Changes to a nanobody directed at Betabaculovirus 38.8K

The starting design was a 114-residue nanobody that set all three CDR loops against a largely helical patch of the Betabaculovirus protein 38.8K. Binding was never measured, and every structure and outcome here is a computed prediction.

Target sequence, possibly a single domain: MYYYWNKLREYLWGWIERRIEECENRLEMLETDILYLYNKTNEHDDDGYESDGSNLGIFIKSRINDDTQLQYITGPSDRYDTRKKLYMDMEKIIDRKEENPRVKIKEYNELLQRAGFEVSKITDNTLIIKGGTYENVKDFF

Starting nanobody: QVQLVESGGGLVQAGGSLRLSCAASGSVSSFLEVGWYRQAPGKQRELVAAIYKNGIITYADSVKGRFTLSRDNAKNTVYLQMNSLKPEDTAVYYCNVYHDSEYWGQGTQVTVSS

Co-folded model of the target and the binder:
Amino acid sequence: MYYYWNKLREYLWGWIERRIEECENRLEMLETDILYLYNKTNEHDDDGYESDGSNLGIFIKSRINDDTQLQYITGPSDRYDTRKKLYMDMEKIIDRKEENPRVKIKEYNELLQRAGFEVSKITDNTLIIKGGTYENVKDFF
Amino acid sequence: QVQLVESGGGLVQAGGSLRLSCAASGSVSSFLEVGWYRQAPGKQRELVAAIYKNGIITYADSVKGRFTLSRDNAKNTVYLQMNSLKPEDTAVYYCNVYHDSEYWGQGTQVTVSS
């Protein structure tokens, strides 16, 4: 009786662990898809024209699997302030005037890759950094 | 505005060693990237080694195990120890820094004779 209870418990726990892992993988995939759609929609003007203005923001957030989302925010001052509100759940690392924000973003993307981070580009302004802990990404800036 | 002063280049026999130095006018520990690039005649400039603000050090595959990058924060100086030099290491070596933007040294010639 006791031996068979232990065998059943081990089987159920193994099955549960596999289900949890599968759910976590699906959640990560859905979060990535939502990030793509959300950021793609919010990075365009109503008329479809994109303007980077003279502002640069960098916001970061942990993901479920210890990956890190890095969000660039640009725009003319009124749009920039509005765009920042969309990412208030993230930690602000940089918020400054920047004469050429798109050039600076390109330079930062290259620096991250040279430093050995595994960078997955979701949009022009949204990165997922694989294997980089939140603190490692934060301390880089 | 970061000023960079390079030294330590020269002529050396294959298998020999050289140590390059780059003294910076700012705090090297605050730079996002500091390191060395090289350019051989007729080739594009390539990364040799760099140290990043978070302490990560990156080497080009062609120099791993032979070159060692280090920094002295007290002297604001970055060193490239180059061992087991080969003729294909012949190039102008440039100190490079990224702080608020990209800064370059004047270059120092390294020539490895066979």

Numbering is sequential along each chain, not by an antibody scheme; residues named from 104 upward are the target's, and lower ones the binder's. CDR1 and CDR3 lay along the target helix bearing K104, E107, Y108 and L111. Binder E33 formed a salt bridge with target R114, while CDR2 reached across A115 to F140 and F141.

Candidate 1 combined L32F and D100T. L32 in CDR1 had rested on target Y108 and L111, and the backbone of D100 in CDR3 had hydrogen-bonded to K104. The pair was expected to reduce affinity sharply. No reliable binding pose emerged; phenylalanine may have crowded the helix, but neither change was tested alone.

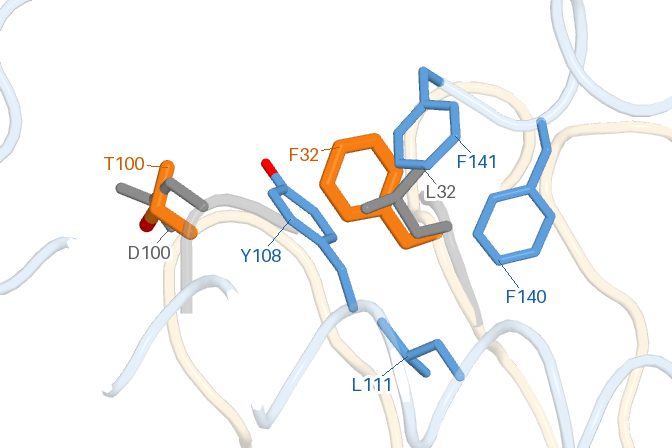
L32F and D100T near target Y108, L111 and F140, with old side chains gray, new ones orange and target residues blue. These views use one predicted model apiece and draw its polar contacts as dashes; the text follows the consensus of the predictions, so the two can differ.

Candidate 2 carried L32Y, Y52R and K53Y. Besides the helix contacts of L32, this involved Y52, which lay against target R114, A115 and F140, and K53, which hydrogen-bonded to the F141 backbone. Predicted affinity fell steeply, and the complex could not be modelled with confidence. Arginine at 52 might have been repelled by R114, among other possible causes.

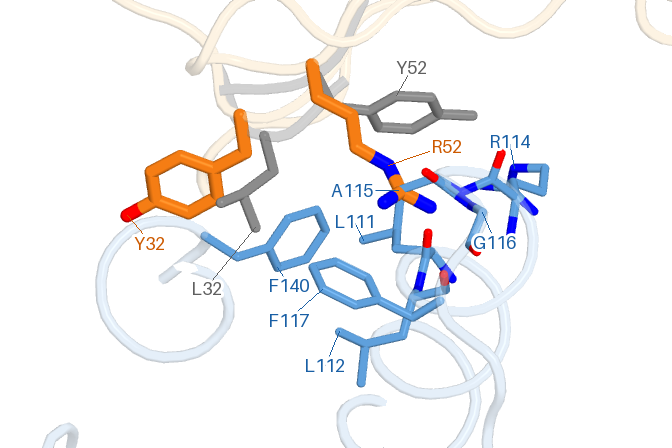
L32Y and Y52R, overlaid on the earlier pose, near target L111, R114 and F140.

Candidate 3 joined Y52R to I56Q and T58N, all in CDR2. I56 had only grazed target A115, whereas T58 had hydrogen-bonded to the R114 backbone. A large loss of affinity was expected, again without a dependable pose. Sharing Y52R with the previous candidate made that change a suspect without isolating it.

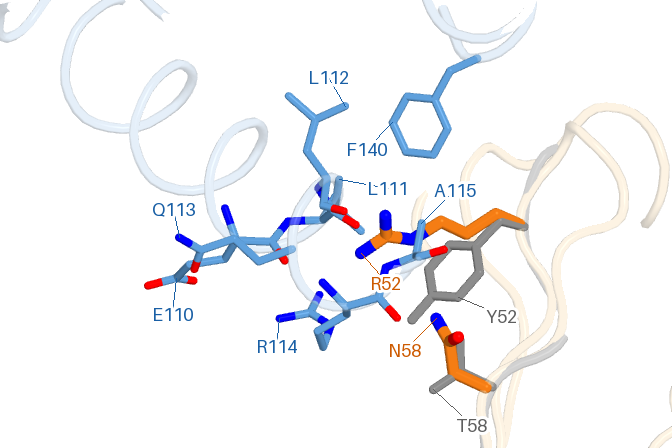
Y52R and T58N, overlaid on the earlier pose, near target R114, A115 and F140.

Candidate 4 made the single change I56N, at the residue that grazed target A115. It was expected to enhance affinity and became the best design so far. N56 hydrogen-bonded to the A115 backbone, so the small amide probably found a polar partner that isoleucine could not use.

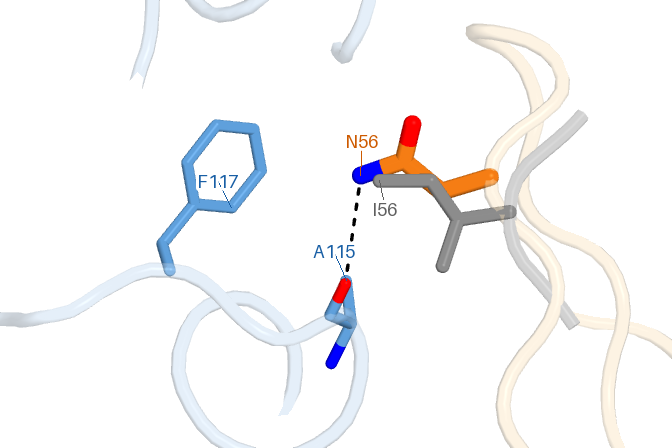
I56N beside target A115 and F117.

Candidate 5 added N56E and T58L, replacing the residues bonded to the backbone of target A115 and R114. Together they were expected to reduce affinity greatly. E56 and L58 merely rested against those residues, and Y52 left F140. New contacts, including hydrogen bonds from Y52 to R114 and N54 to the A115 backbone, apparently did not compensate.

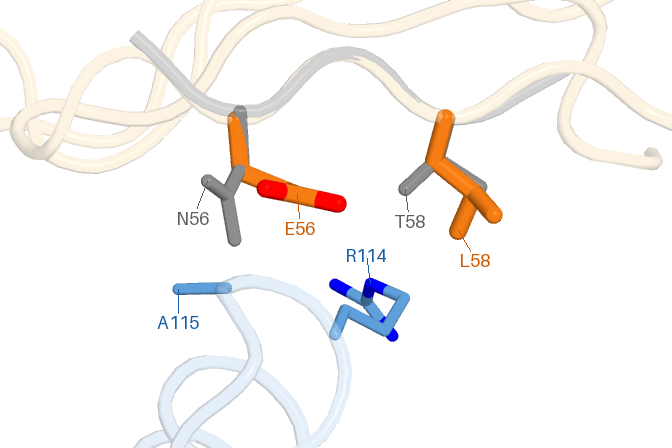
N56E and T58L near target R114 and A115, with the old binder overlaid on the new pose.

Candidate 6 altered CDR3 with Y98K and S101W. Y98 had hydrogen-bonded to target K104 and E107 and lain along E107, Y108 and L111; S101 had only brushed K104. Affinity was predicted to drop substantially, and no credible pose was found. Lysine probably could not replace the ring's broad contact, though the bulky tryptophan may also have interfered.

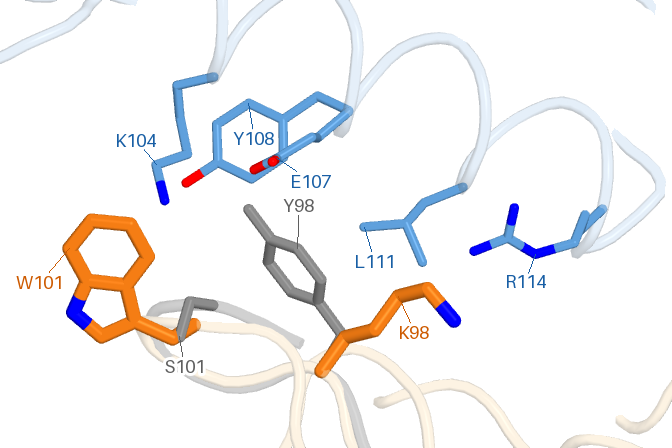
Y98K and S101W, overlaid on the earlier pose, near target K104, E107 and L111.

Candidate 7 tested T58I alone, at the threonine bonded to the target R114 backbone. This change was expected to reduce affinity. I58 scarcely reached R114, and Y52 gained a hydrogen bond to R114 while losing F140. Isoleucine seemed to give up the hydroxyl's bond for little packing in return.

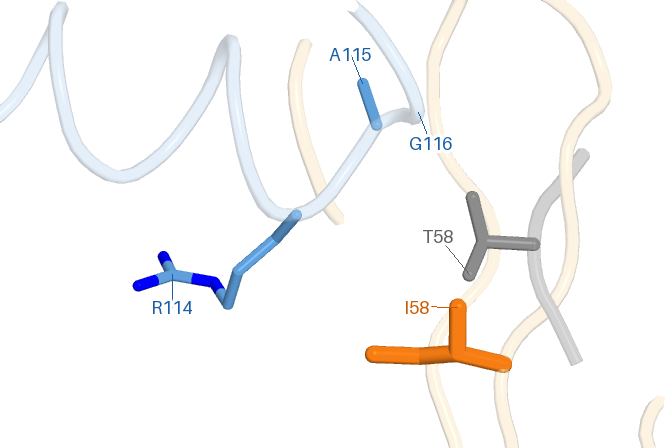
T58I beside target R114, A115 and G116.

Candidate 8 comprised Y52A, Y98L and D100Y. The two tyrosines had covered target residues from K104 to A115, plus F140, and D100 had bonded to K104 through its backbone. The expected result was much lower affinity, with no trustworthy pose. Removing both rings plausibly stripped away too much contact surface.

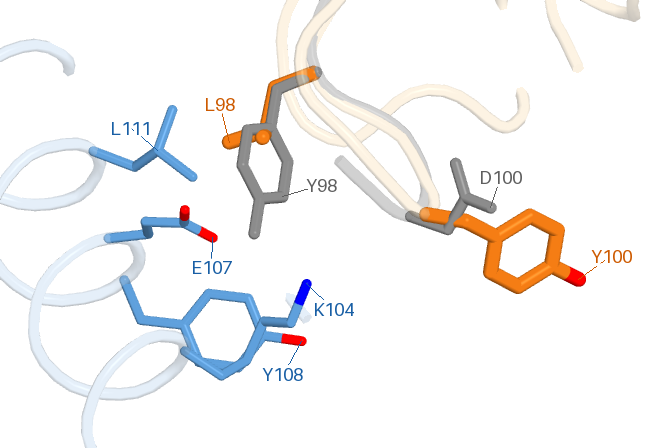
Y98L and D100Y, overlaid on the earlier pose, near target K104, E107 and Y108.

Candidate 9 introduced only Y52L, where the ring spanned target R114, A115 and F140. The change was expected to reduce affinity markedly. L52 kept R114 and A115 but missed F140, and T58 lost its backbone bond. Although L32 and K53 gained contact with F140, and K53 bonded to the D139 backbone, the site appeared to need an aromatic ring's reach.

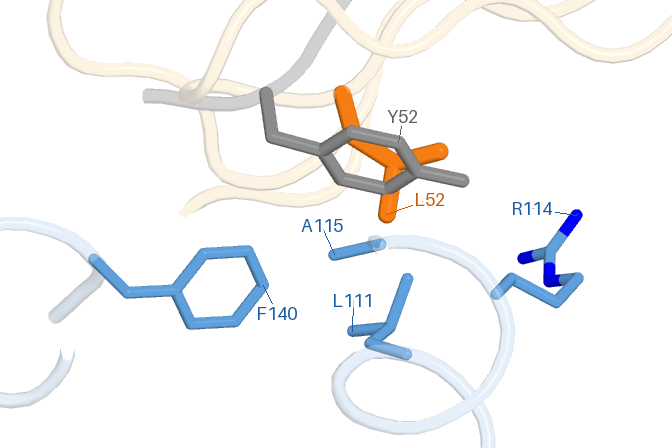
Y52L among target L111, R114, A115 and F140.

In candidate 10, E33D shortened the CDR1 residue that touched target L111 and paired with R114. Predicted affinity was far lower, and the binder had no well-defined placement. Since the charge was unchanged, glutamate's extra methylene was probably needed to reach R114 while covering L111.

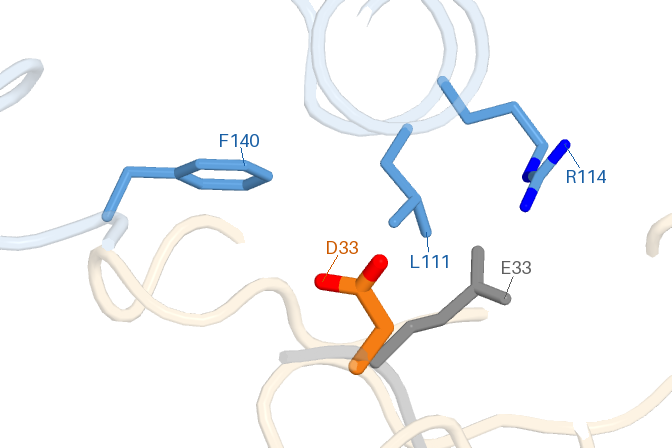
E33D, overlaid on the earlier pose, near target L111, R114 and F140.

Candidate 11 made the change N56W, at the asparagine bonded to the target A115 backbone. A reduction in affinity was expected. W56 lay against A115 and G116 without that bond, suggesting that polar pairing mattered more here than added surface.

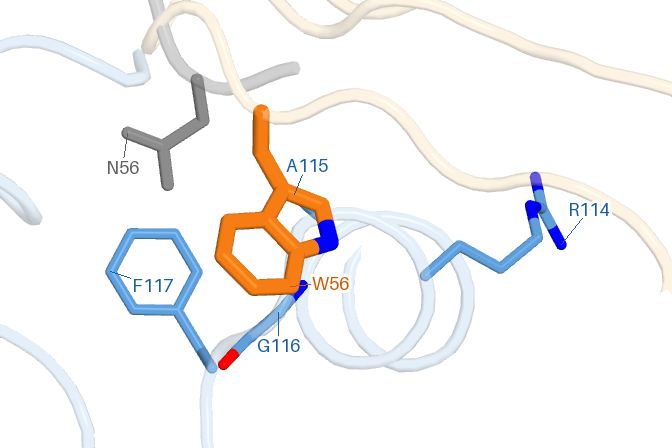
N56W near target A115, G116 and F117.

Candidate 12 paired L32I with T58V. L32 had contacted target Y108 and L111, and T58 the R114 backbone. The combination was expected to enhance affinity, making it the best design so far, with N56 retained. I32 touched Y108 and F140, V58 rested on A115, K53 gained F140 and N54 gained N136. Closer packing around F140 may have outweighed the lost hydrogen bond, but neither change could be credited separately.

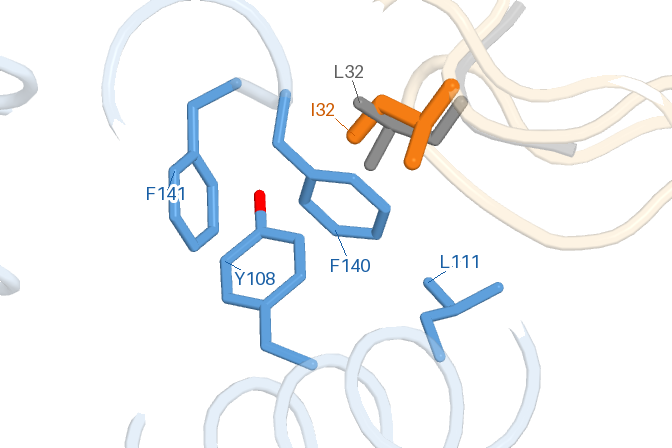
L32I among target Y108, L111, F140 and F141.

Candidate 13 brought together Y52F, the reversion V58T, and H99D. Y52 had spanned target R114, A115 and F140, V58 had touched A115, and H99 in CDR3 had made no persistent contact. These changes were expected to enhance affinity further, and all were carried forward in the best design so far. F52 kept the ring's contacts, T58 regained its R114 backbone bond, and I32 picked up L111. The restored bond may have helped; D99 stayed clear of the target, so contacts did not explain any part it played.

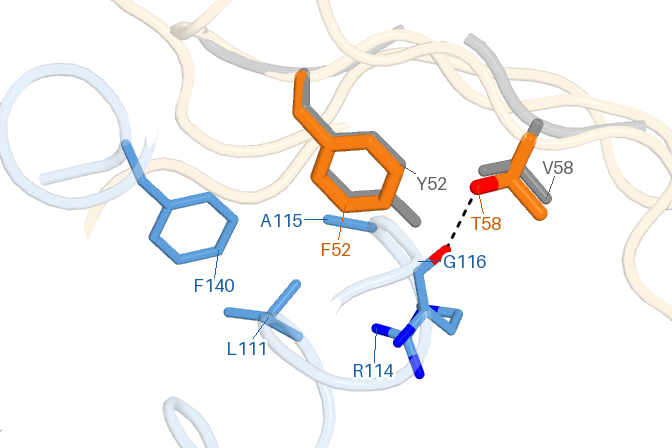
Y52F and V58T near target R114, A115 and F140.

Candidate 14 changed CDR2 through F52T, N54K and N56P. F52 had covered target R114, A115 and F140; N54 had bonded to the N136 backbone and touched N136, D139 and F140; N56 had bonded to A115. Affinity was expected to fall considerably, and no convincing pose remained. Losing the ring and both amides probably undid the loop's fit, which proline may also have distorted.

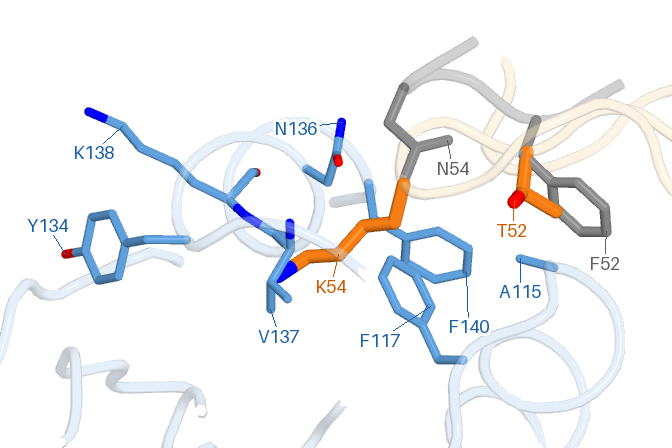
N54K and F52T, overlaid on the earlier pose, near target A115, N136 and F140.

Candidate 15 contained I32T, K53N and Y98F. I32 had touched target L111 and F140, K53 had lain on F140 and F141 while bonding to the latter's backbone, and Y98 had bonded to K104 and E107. The set was expected to reduce affinity severely, leaving the pose uncertain. Lower hydrophobicity at 32, shorter reach at 53 or the missing hydroxyl at 98 could each have contributed.

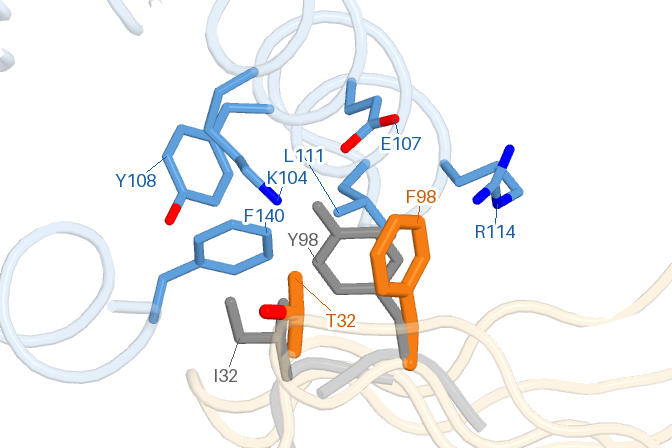
Y98F and I32T, overlaid on the earlier pose, near target K104, E107 and L111.

Candidate 16 enlarged the ring lying on target R114, A115 and F140 with F52W. Lower affinity was expected. W52 added L111, and binder E102 formed a salt bridge with R114, but I32 lost L111 and both N56 and T58 lost their backbone bonds. The larger ring apparently displaced its neighbours.

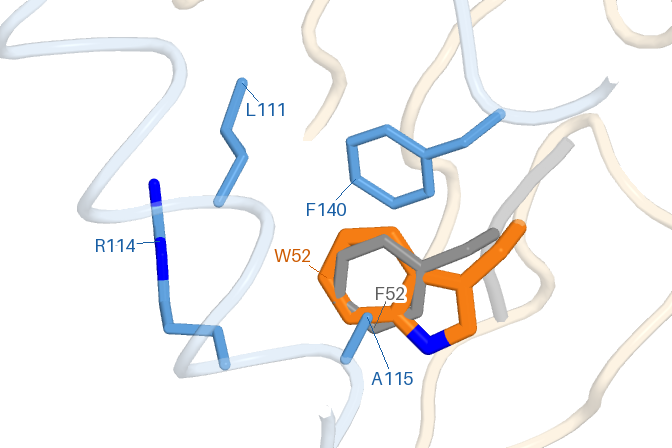
F52W among target L111, R114, A115 and F140.

Candidate 17 consisted of I32W, K53R and N56R, at residues that had engaged target L111 and F140, F140 and F141, and the A115 backbone, respectively. It was expected to reduce affinity heavily and yielded no reliable pose. All three side chains grew, so crowding was a plausible cause.

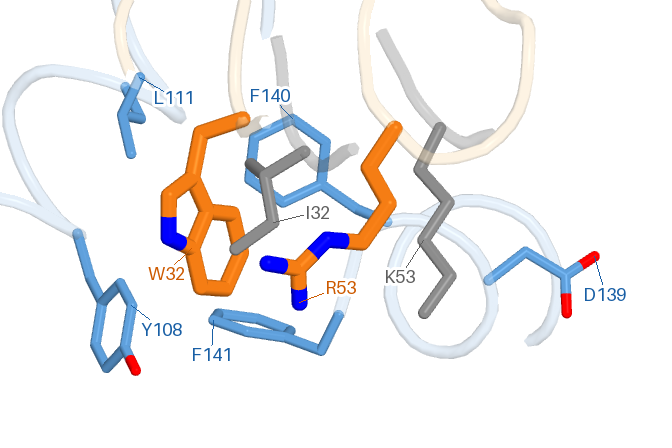
I32W and K53R near target Y108, L111, F140 and F141.

The best design overall was candidate 13, which differed from the start by L32I, Y52F, I56N and H99D. Its interface was modelled with confidence, and it was expected to have much higher affinity than the starting design.

Final nanobody: QVQLVESGGGLVQAGGSLRLSCAASGSVSSFIEVGWYRQAPGKQRELVAAIFKNGNITYADSVKGRFTLSRDNAKNTVYLQMNSLKPEDTAVYYCNVYDDSEYWGQGTQVTVSS

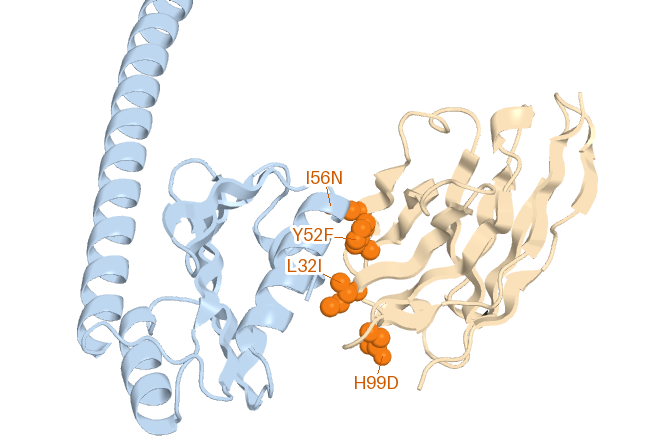
The final complex, with the target pale blue, the binder pale orange and side chains that differ from the start as orange spheres.

For this target, the predictions favored a compact hydrophobic core edged by polar contacts. Binder position 52 called for phenylalanine or tyrosine across target R114, A115 and F140, and position 33 for glutamate reaching R114. Asparagine at 56 and threonine at 58 suited the backbone of A115 and R114, although valine at 58 appeared in one improved candidate. Less directly, because they changed only in combinations, the predictions supported isoleucine or leucine at 32 against L111, K53 and N54 beside F140, Y98 bonded to K104 and E107, and D100 with its backbone bond to K104. They disfavored shortening E33, leucine or tryptophan at 52, and larger hydrophobic residues at 56 or 58, and every candidate with an aromatic residue at 32 fared poorly.